The target is a HAD-superfamily hydrolase (subfamily IA, variant 1) from Halobacteria.

Target sequence: MIDDVSAVVYDLDGTLVNLVVNWKQVARDVADVLSDHGVDASGADLWAMLDLADEANARGAVESVIGDHECLGARRSKRLPHADELLRRDVPVGVCSLNCEASCHVSLETHGLADAVDAVVGRDSVPTRKPDPEPLRATLRTLGIDGPALFIGDSPRDELTAERAGVAFEYV

Starting nanobody, numbered sequentially along the chain: QVQLQESGGGLVQPGGSLRLSCAASGDTFILEAVGWYRQSPGKQRELVATITTGGITEHVYSVKGRFTISRENAKNAWYLQMNSLKPEDTGVYYCHAELFNDGHSWGQGTQVTVSS

Predicted structure:
Amino acid sequence: MIDDVSAVVYDLDGTLVNLVVNWKQVARDVADVLSDHGVDASGADLWAMLDLADEANARGAVESVIGDHECLGARRSKRLPHADELLRRDVPVGVCSLNCEASCHVSLETHGLADAVDAVVGRDSVPTRKPDPEPLRATLRTLGIDGPALFIGDSPRDELTAERAGVAFEYV
Amino acid sequence: QVQLQESGGGLVQPGGSLRLSCAASGDTFILEAVGWYRQSPGKQRELVATITTGGITEHVYSVKGRFTISRENAKNAWYLQMNSLKPEDTGVYYCHAELFNDGHSWGQGTQVTVSS
Repeated sequence: MIDDVSAVVYDLDGTLVNLVVNWKQVARDVADVLSDHGVDASGADLWAMLDLADEANARGAVESVIGDHECLGARRSKRLPHADELLRRDVPVGVCSLNCEASCHVSLETHGLADAVDAVVGRDSVPTRKPDPEPLRATLRTLGIDGPALFIGDSPRDELTAERAGVAFEYV
Repeated sequence: QVQLQESGGGLVQPGGSLRLSCAASGDTFILEAVGWYRQSPGKQRELVATITTGGITEHVYSVKGRFTISRENAKNAWYLQMNSLKPEDTGVYYCHAELFNDGHSWGQGTQVTVSS
């Protein structure tokens, strides 16, 4: 466990909580929105659907649908053991997630973590996504910390994000 | 849930070739970047290659020019063509998928042995 740092950033889903999202229904609802905008999303994955939404000027409508599902999933989420570790930290704490920012806040509120978290970066907070280093860098900038930081997550994508940002990484 | 299954491993002589395949099933509409990792005895699992839905590839330097990752989005499958194999390439090869929702999935692994 890396403990000699000036800030800690956590991933959300799979690290602090398990969100309860029906991704099949998300995909159907997003495809319906795209169809209403004249876009056939047959065979596309969700990131491809977001790209199609951008091209069709439907990004806002699609993000609203995904975000509503994520916020519902956040209210029904299960707390994970690292949530307790977060509460014991005596340095500034951030969250850096591919979930939308609103759902991150709902998750943190649902599980009594919100007062302990000083920065939240979600899918819609910055223009790029993990494993690009900018989401993690933006989180650290909001924390306002000069010095070594630790990113804690559950996937190789998080590890690669930390590596690219020059930040230490620890698996849950 | 996304389940991954590897195939194509085996024993090969130095300088030989193998082609690994990974097939995904389940909620494949949440797949994002996919790839291959390997683990040699006594070492940590390490990245070999990744490919995005859009076809952007990345390979670790030790395999660049010898290994090629490719992807068939319609089949939810991806492949690792391994040429000019060396004993150092010996290990268990795992397919891996990053998912839309910060999740990820691993295959069970397939053994690759490069030996004279």

All structures and outcomes here come from computation, and none has been measured in an assay.

Round 1 makes the replacement N101S in the binder's CDR3, where Asn101 rests against the target's Trp23. Applied to the starting design, it yields a predicted tighter binder and becomes the running best. Ser101 keeps that contact and adds hydrogen bonds to the target's Glu70 and Asn99. The shorter side chain probably places its polar group better for these partners.

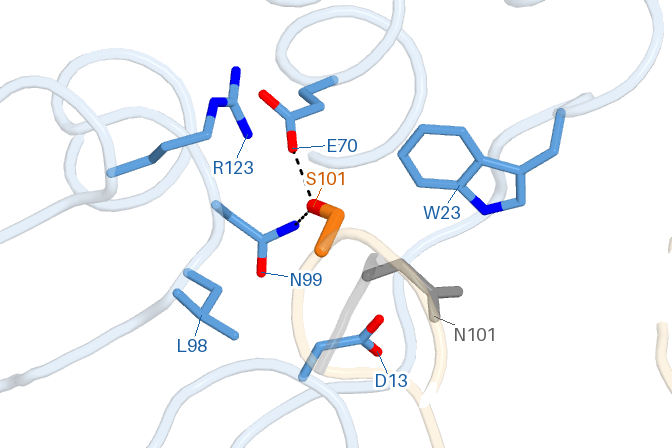
N101S beside target Trp23, Glu70 and Asn99, with the old side chain gray, the new one orange and target residues blue. These views use one predicted model apiece and draw its polar contacts as dashes; a bond that most other predictions lack is treated as absent in the text.

Round 2 tries D102W in CDR3. Asp102 forms a salt bridge with the target's Lys130 and hydrogen bonds with its Ser97 and Leu98 backbone, despite lying near its acidic Asp11 and Asp158. The variant's predicted affinity falls sharply. The binder shifts, and Trp102 lies against target Leu46, Trp47, Leu50, Leu98 and Arg123. A bulky ring apparently cannot occupy the aspartate's polar site.

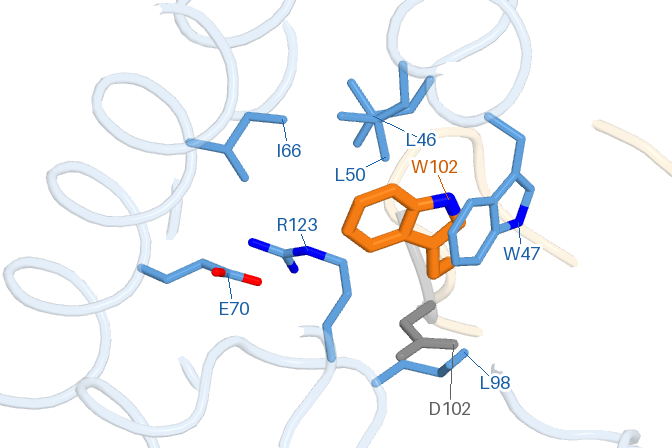
D102W near target Leu46, Trp47 and Leu50, with the old binder laid onto the new pose.

Round 3 combines H96Y/F100W in CDR3. His96 touches the target's Pro156, while Phe100 sits in a hydrophobic pocket lined by target Trp23, Leu46, Trp47, Leu50 and Ile66. What the pair does is greatly reduce predicted binding. Both new rings keep those partners, but the binder's Glu98 and His104 lose hydrogen bonds. Extra bulk may distort the loop, though neither replacement can be blamed individually.

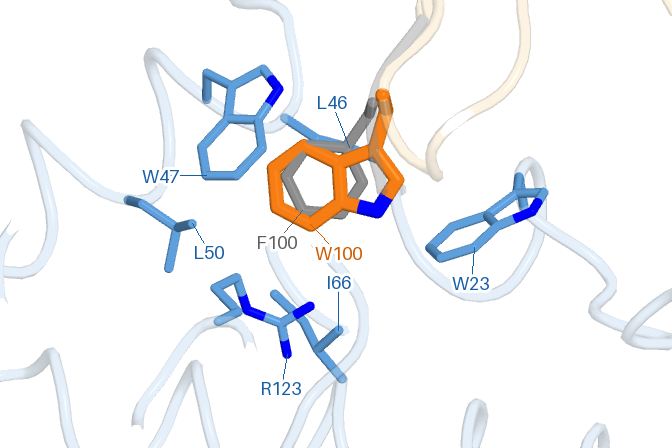
F100W among target Trp23, Leu46, Trp47, Leu50, Ile66 and Arg123.

Round 4 changes the same pocket-filling phenylalanine alone, with F100L. Carrying it, the modelled complex appears far less stable than the running best. No reliable binding arrangement emerges, so new contacts cannot be read. Leucine is hydrophobic too, which suggests that the pocket also needs the reach and flat face of a ring.

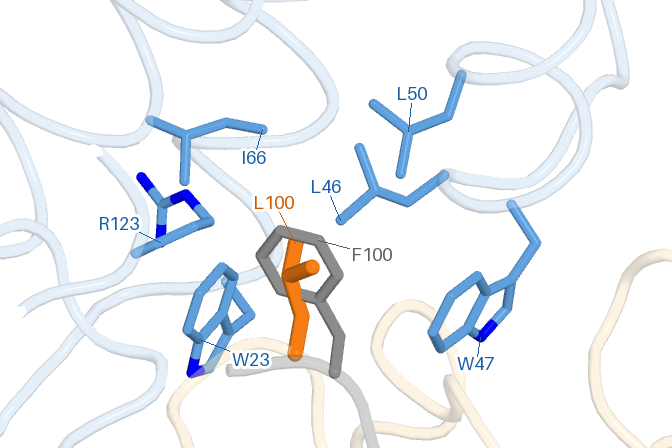
F100L with target Trp23, Leu46, Trp47, Leu50, Ile66 and Arg123.

Round 5 removes CDR3 side chains with S101G/H104G. Ser101 touches target Trp23 and bonds to Glu70 and Asn99, while His104 bonds to target Asp154 and leans on Ser155. Should the pair be adopted, the target is expected to be held much more weakly. Gly101 makes only a backbone hydrogen bond to target Arg157, and Gly104 has no lasting contact. Lost interactions and a floppier loop could both contribute.

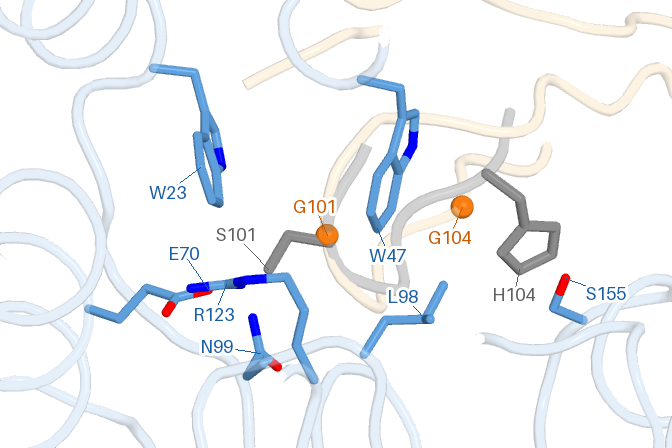
S101G/H104G with target Trp23, Glu70, Asn99 and Ser155.

Round 6 pairs I30Y in CDR1 with G103E in CDR3. Ile30 contacts the target's Trp23, and the Gly103 backbone bonds to its Arg157. The model's output is severely impaired binding. The binder cannot be placed with confidence. Tyrosine may crowd the Trp23 site, or glutamate may be repelled by the target's nearby aspartates, but this round cannot separate the two.

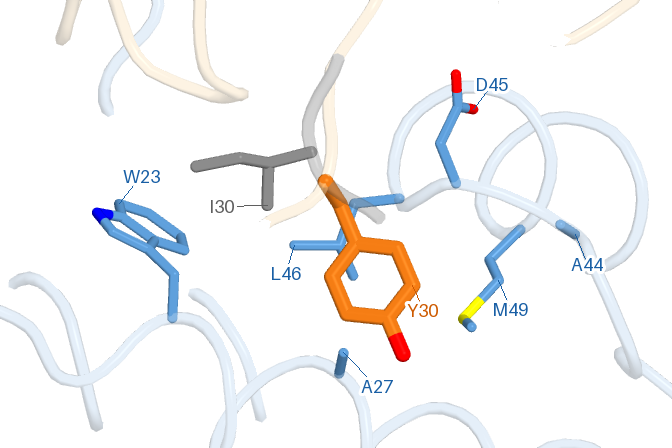
I30Y near target Trp23, Ala27, Asp45 and Leu46.

Round 7 tests D102N, neutralizing the aspartate that engages target Lys130, Ser97 and Leu98. Applied to the running best, it yields a predicted looser binder. Asn102 merely touches target Asp13, and the binder's Gly103 and His104 also lose hydrogen bonds. Since the shape is nearly unchanged, the negative charge itself probably matters, even with acidic target residues close by.

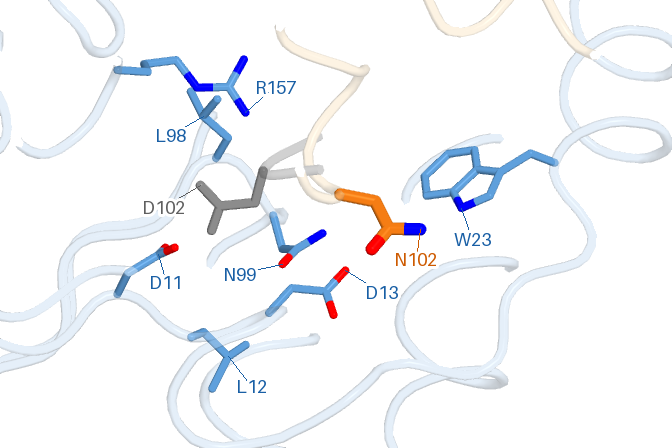
D102N near target Asp11, Asp13, Leu98 and Arg157.

Round 8, F100G, removes the ring that lies between the target's Trp23, Trp47 and their aliphatic neighbours. The variant's computed affinity drops steeply. The model finds no dependable way to dock it. Glycine would leave the pocket empty and make CDR3 more flexible, consistent with this ring acting as an anchor.

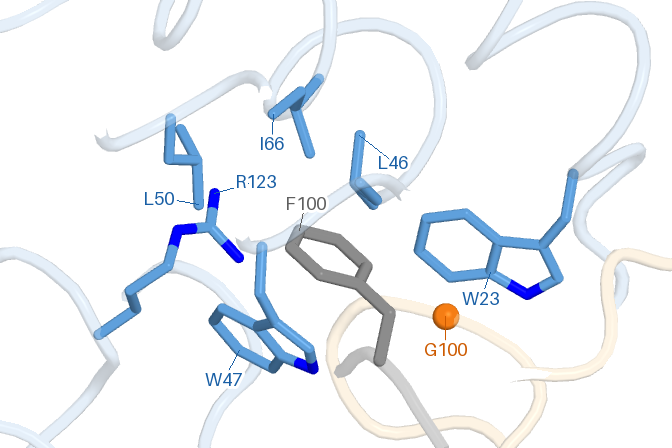
F100G with target Trp23, Leu46, Trp47, Leu50, Ile66 and Arg123.

Round 9 moves to CDR1 with E32V. Glu32 touches and hydrogen-bonds to the target's Trp47 and forms salt bridges with its Arg129 and Arg157. What this replacement does is cut predicted binding heavily. Val32 retains only the nonpolar contact with Trp47, and the binder's Asp27 and Phe29 lose polar interactions too. A short, uncharged side chain presumably cannot satisfy this arginine-rich surface.

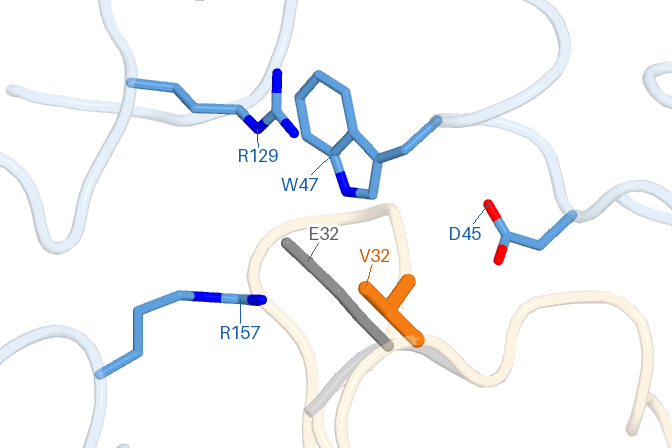
E32V with target Asp45, Trp47, Arg129 and Arg157.

Round 10 tries I30L, an isomeric swap of the CDR1 residue lying against target Trp23. Carrying it, the modelled complex appears more stable, and it becomes the running best. Leu30 touches the same tryptophan, and the binder's Asp27 gains contact with target Lys24. Moving the branch point may let the loop settle better, but the contacts explain little.

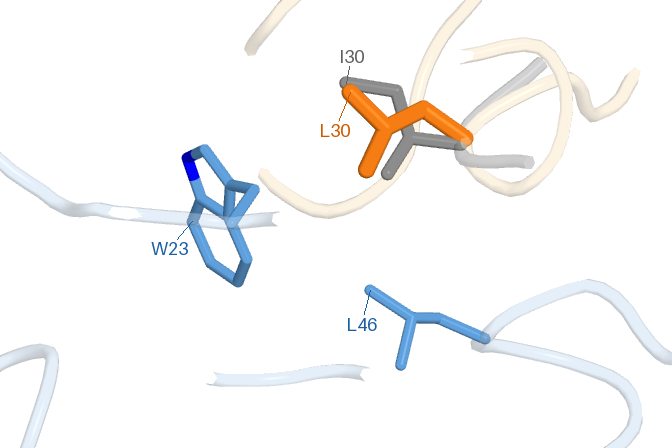
I30L beside target Trp23 and Leu46.

Round 11 repeats F100L, now with Leu30 present. Phe100 occupies its usual pocket and also touches target Arg123. Should leucine be adopted, the target is predicted to be held far more weakly. Again there is no trustworthy placement, so the apparent need for a ring survives the change in CDR1.

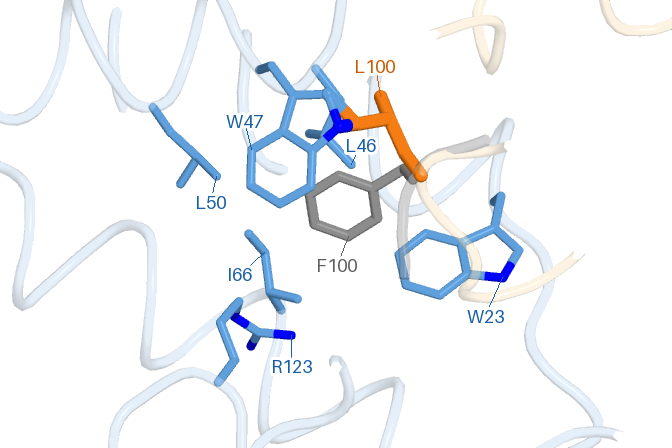
F100L in the Leu30 design, with target Trp23, Trp47, Ile66 and Arg123.

Round 12 adds a methyl group with G103A, where the binder's backbone bonds to target Arg157. The model's output is essentially unaltered binding, and glycine stays. Ala103 makes the same bond and nothing more. The position evidently has room for a side chain, but a methyl finds no partner.

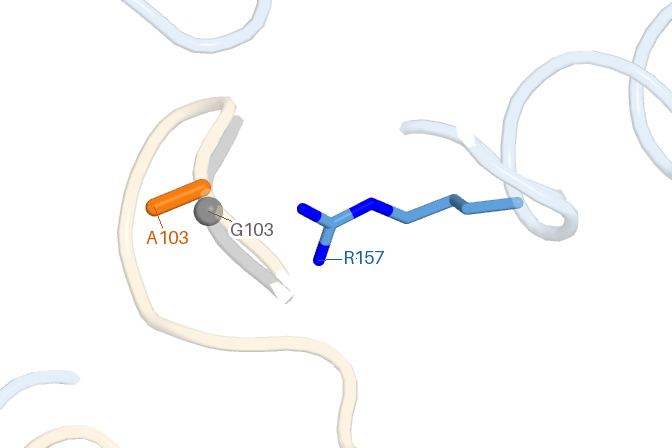
G103A beside target Arg157.

Round 13 combines D27E/T53R/S101T. Asp27 in CDR1 forms a salt bridge with target Lys24, Thr53 in CDR2 grazes target Asp45, and Ser101 touches target Trp23. Together, the replacements yield a predicted looser binder. Arg53 gains a salt bridge to Asp45 and Thr101 a backbone bond to target Arg157, but Glu27 loses the bridge to Lys24, and the binder's Glu32 loses its arginine bridges. The losses seem to outweigh the gains, with no single cause isolated.

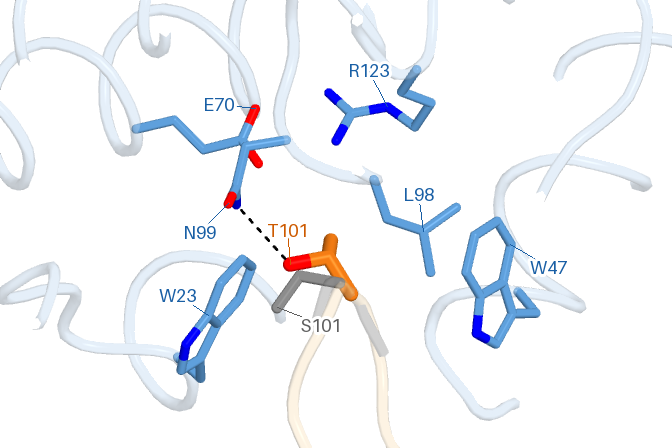
S101T near target Trp23, Glu70 and Asn99.

Round 14 makes E98D/G103K in CDR3. Both old residues engage target Arg157, Glu98 by a salt bridge and Gly103 through its backbone. The variant's predicted affinity increases, and both replacements enter the running best. Asp98 touches Arg157 without the bridge, while Lys103 keeps the backbone bond and adds a salt bridge to target Asp13. A positive charge plausibly suits this acidic patch, although neither replacement is tested alone.

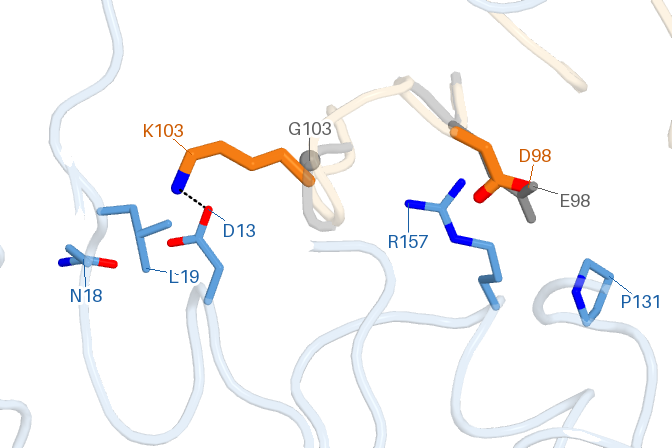
E98D/G103K with target Asp13, Leu19 and Arg157.

Round 15 takes T53R by itself, at the threonine that only brushes target Asp45. What it does, basically, is leave predicted binding as it was, so it is not kept. Arg53 bridges to Asp45, but the binder's Glu32 loses its hydrogen bond to target Trp47 and its bridge to Arg129. The gain and losses may simply cancel.

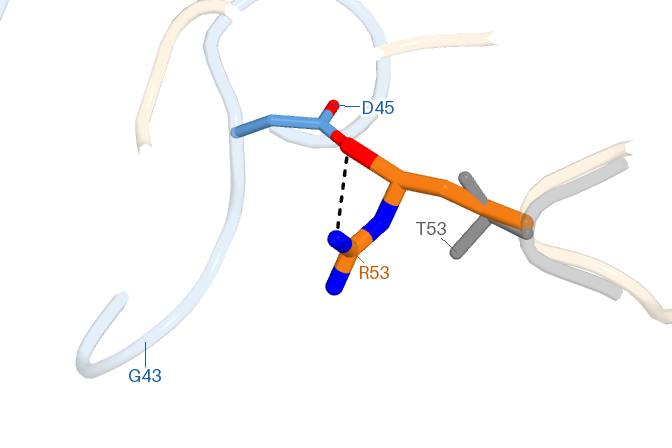
T53R near target Gly43 and Asp45.

Round 16 tests L31I in CDR1, where Leu31 has only marginal contact with target Asp45. Carrying it, the modelled complex appears about as stable as the running best, which is retained. Ile31 is just as peripheral, so its different branching probably has little to act on.

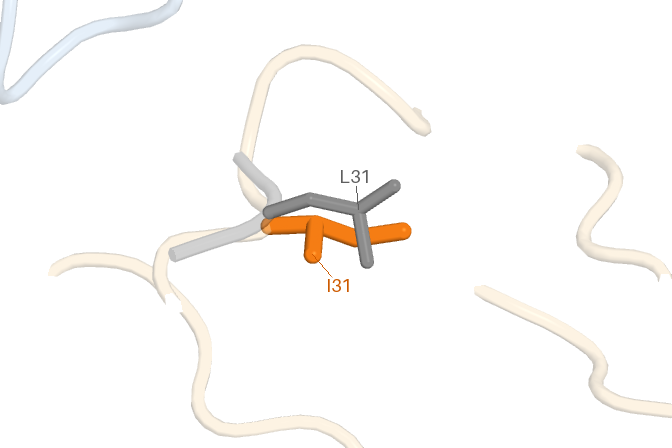
L31I, with no target residue close enough to be drawn.

Round 17 combines L31I/T53R/F100Y. Leu31 and Thr53 skim target Asp45, and Phe100 fills the hydrophobic pocket beside target Arg123. Should these be adopted, the target is expected to be held more tightly, and all three enter the running best. Tyr100 keeps the pocket contacts and hydrogen-bonds to Arg123, while Arg53 bridges to Asp45 and touches target Trp47. The binder's Leu30 and Ile31 backbones now bond to Trp47, and its Asp98 bridges to target Arg157. Because L31I and T53R were each neutral, the tyrosine hydroxyl is a plausible contributor, but the gain may require the combination.

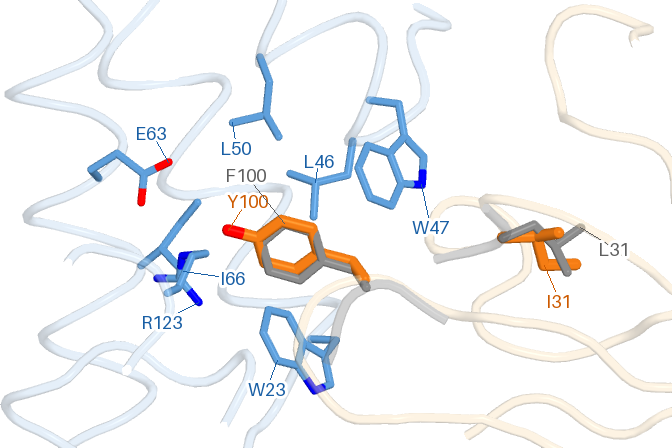
F100Y and L31I with target Trp23, Trp47, Ile66 and Arg123.

Round 18 tries L30W/D98Y/D102N. Leu30 engages target Trp23 and Trp47, Asp98 pairs with target Arg157, and Asp102 with target Lys130 and Ser97. The model's output is drastically impaired binding. No credible complex is obtained. D102N was already unfavorable alone, and losing another negative charge while adding large rings may compound the damage.

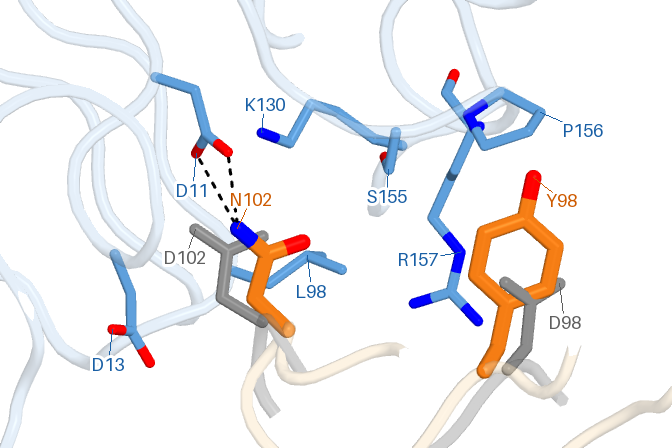
D102N and D98Y with target Asp11, Asp13, Lys130 and Arg157.

The best design overall comes from round 17. It carries I30L/L31I/T53R/E98D/F100Y/N101S/G103K and is predicted to bind far better than the starting nanobody.

Its sequence is: QVQLQESGGGLVQPGGSLRLSCAASGDTFLIEAVGWYRQSPGKQRELVATITRGGITEHVYSVKGRFTISRENAKNAWYLQMNSLKPEDTGVYYCHADLYSDKHSWGQGTQVTVSS

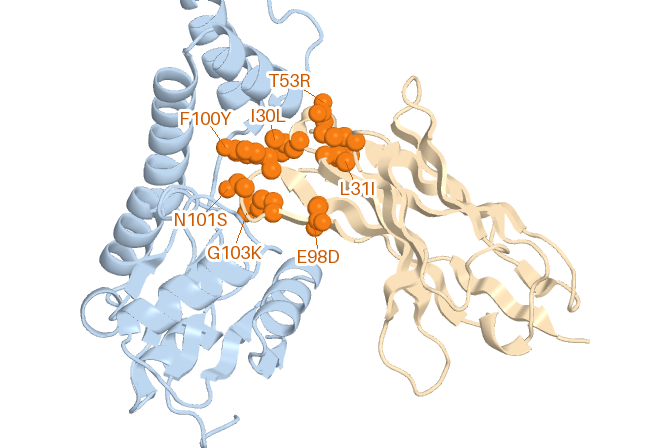
The whole final complex, target pale blue and binder pale orange, with side chains that differ from the start as orange spheres.

For this target, the predictions favor an interface carried mainly by CDR3, with support from CDR1. Binder position 100 wants phenylalanine or tyrosine in the pocket formed by target Trp23, Leu46, Trp47, Leu50 and Ile66. Beside it, they favor a small serine at 101, reaching target Glu70 and Asn99, and aspartate at 102, engaging target Lys130 and Ser97. The best design also has lysine at 103 facing target Asp13, an acid at 98 facing Arg157, and histidine at 104 against Asp154, though none is tested in isolation. In CDR1, leucine is favored at 30 against target Trp23, and glutamate at 32, whose bridge to Arg157 persists in the best design. Binder positions 31 and 53 appear more tolerant.

The predictions argue against leucine or glycine at 100, a neutral or bulky residue at 102, and valine at 32. Large rings at 30, 96 or 98, tryptophan at 100, glutamate at 103 and glycines at 101 and 104 also warrant caution, although each fares poorly only as part of a combination.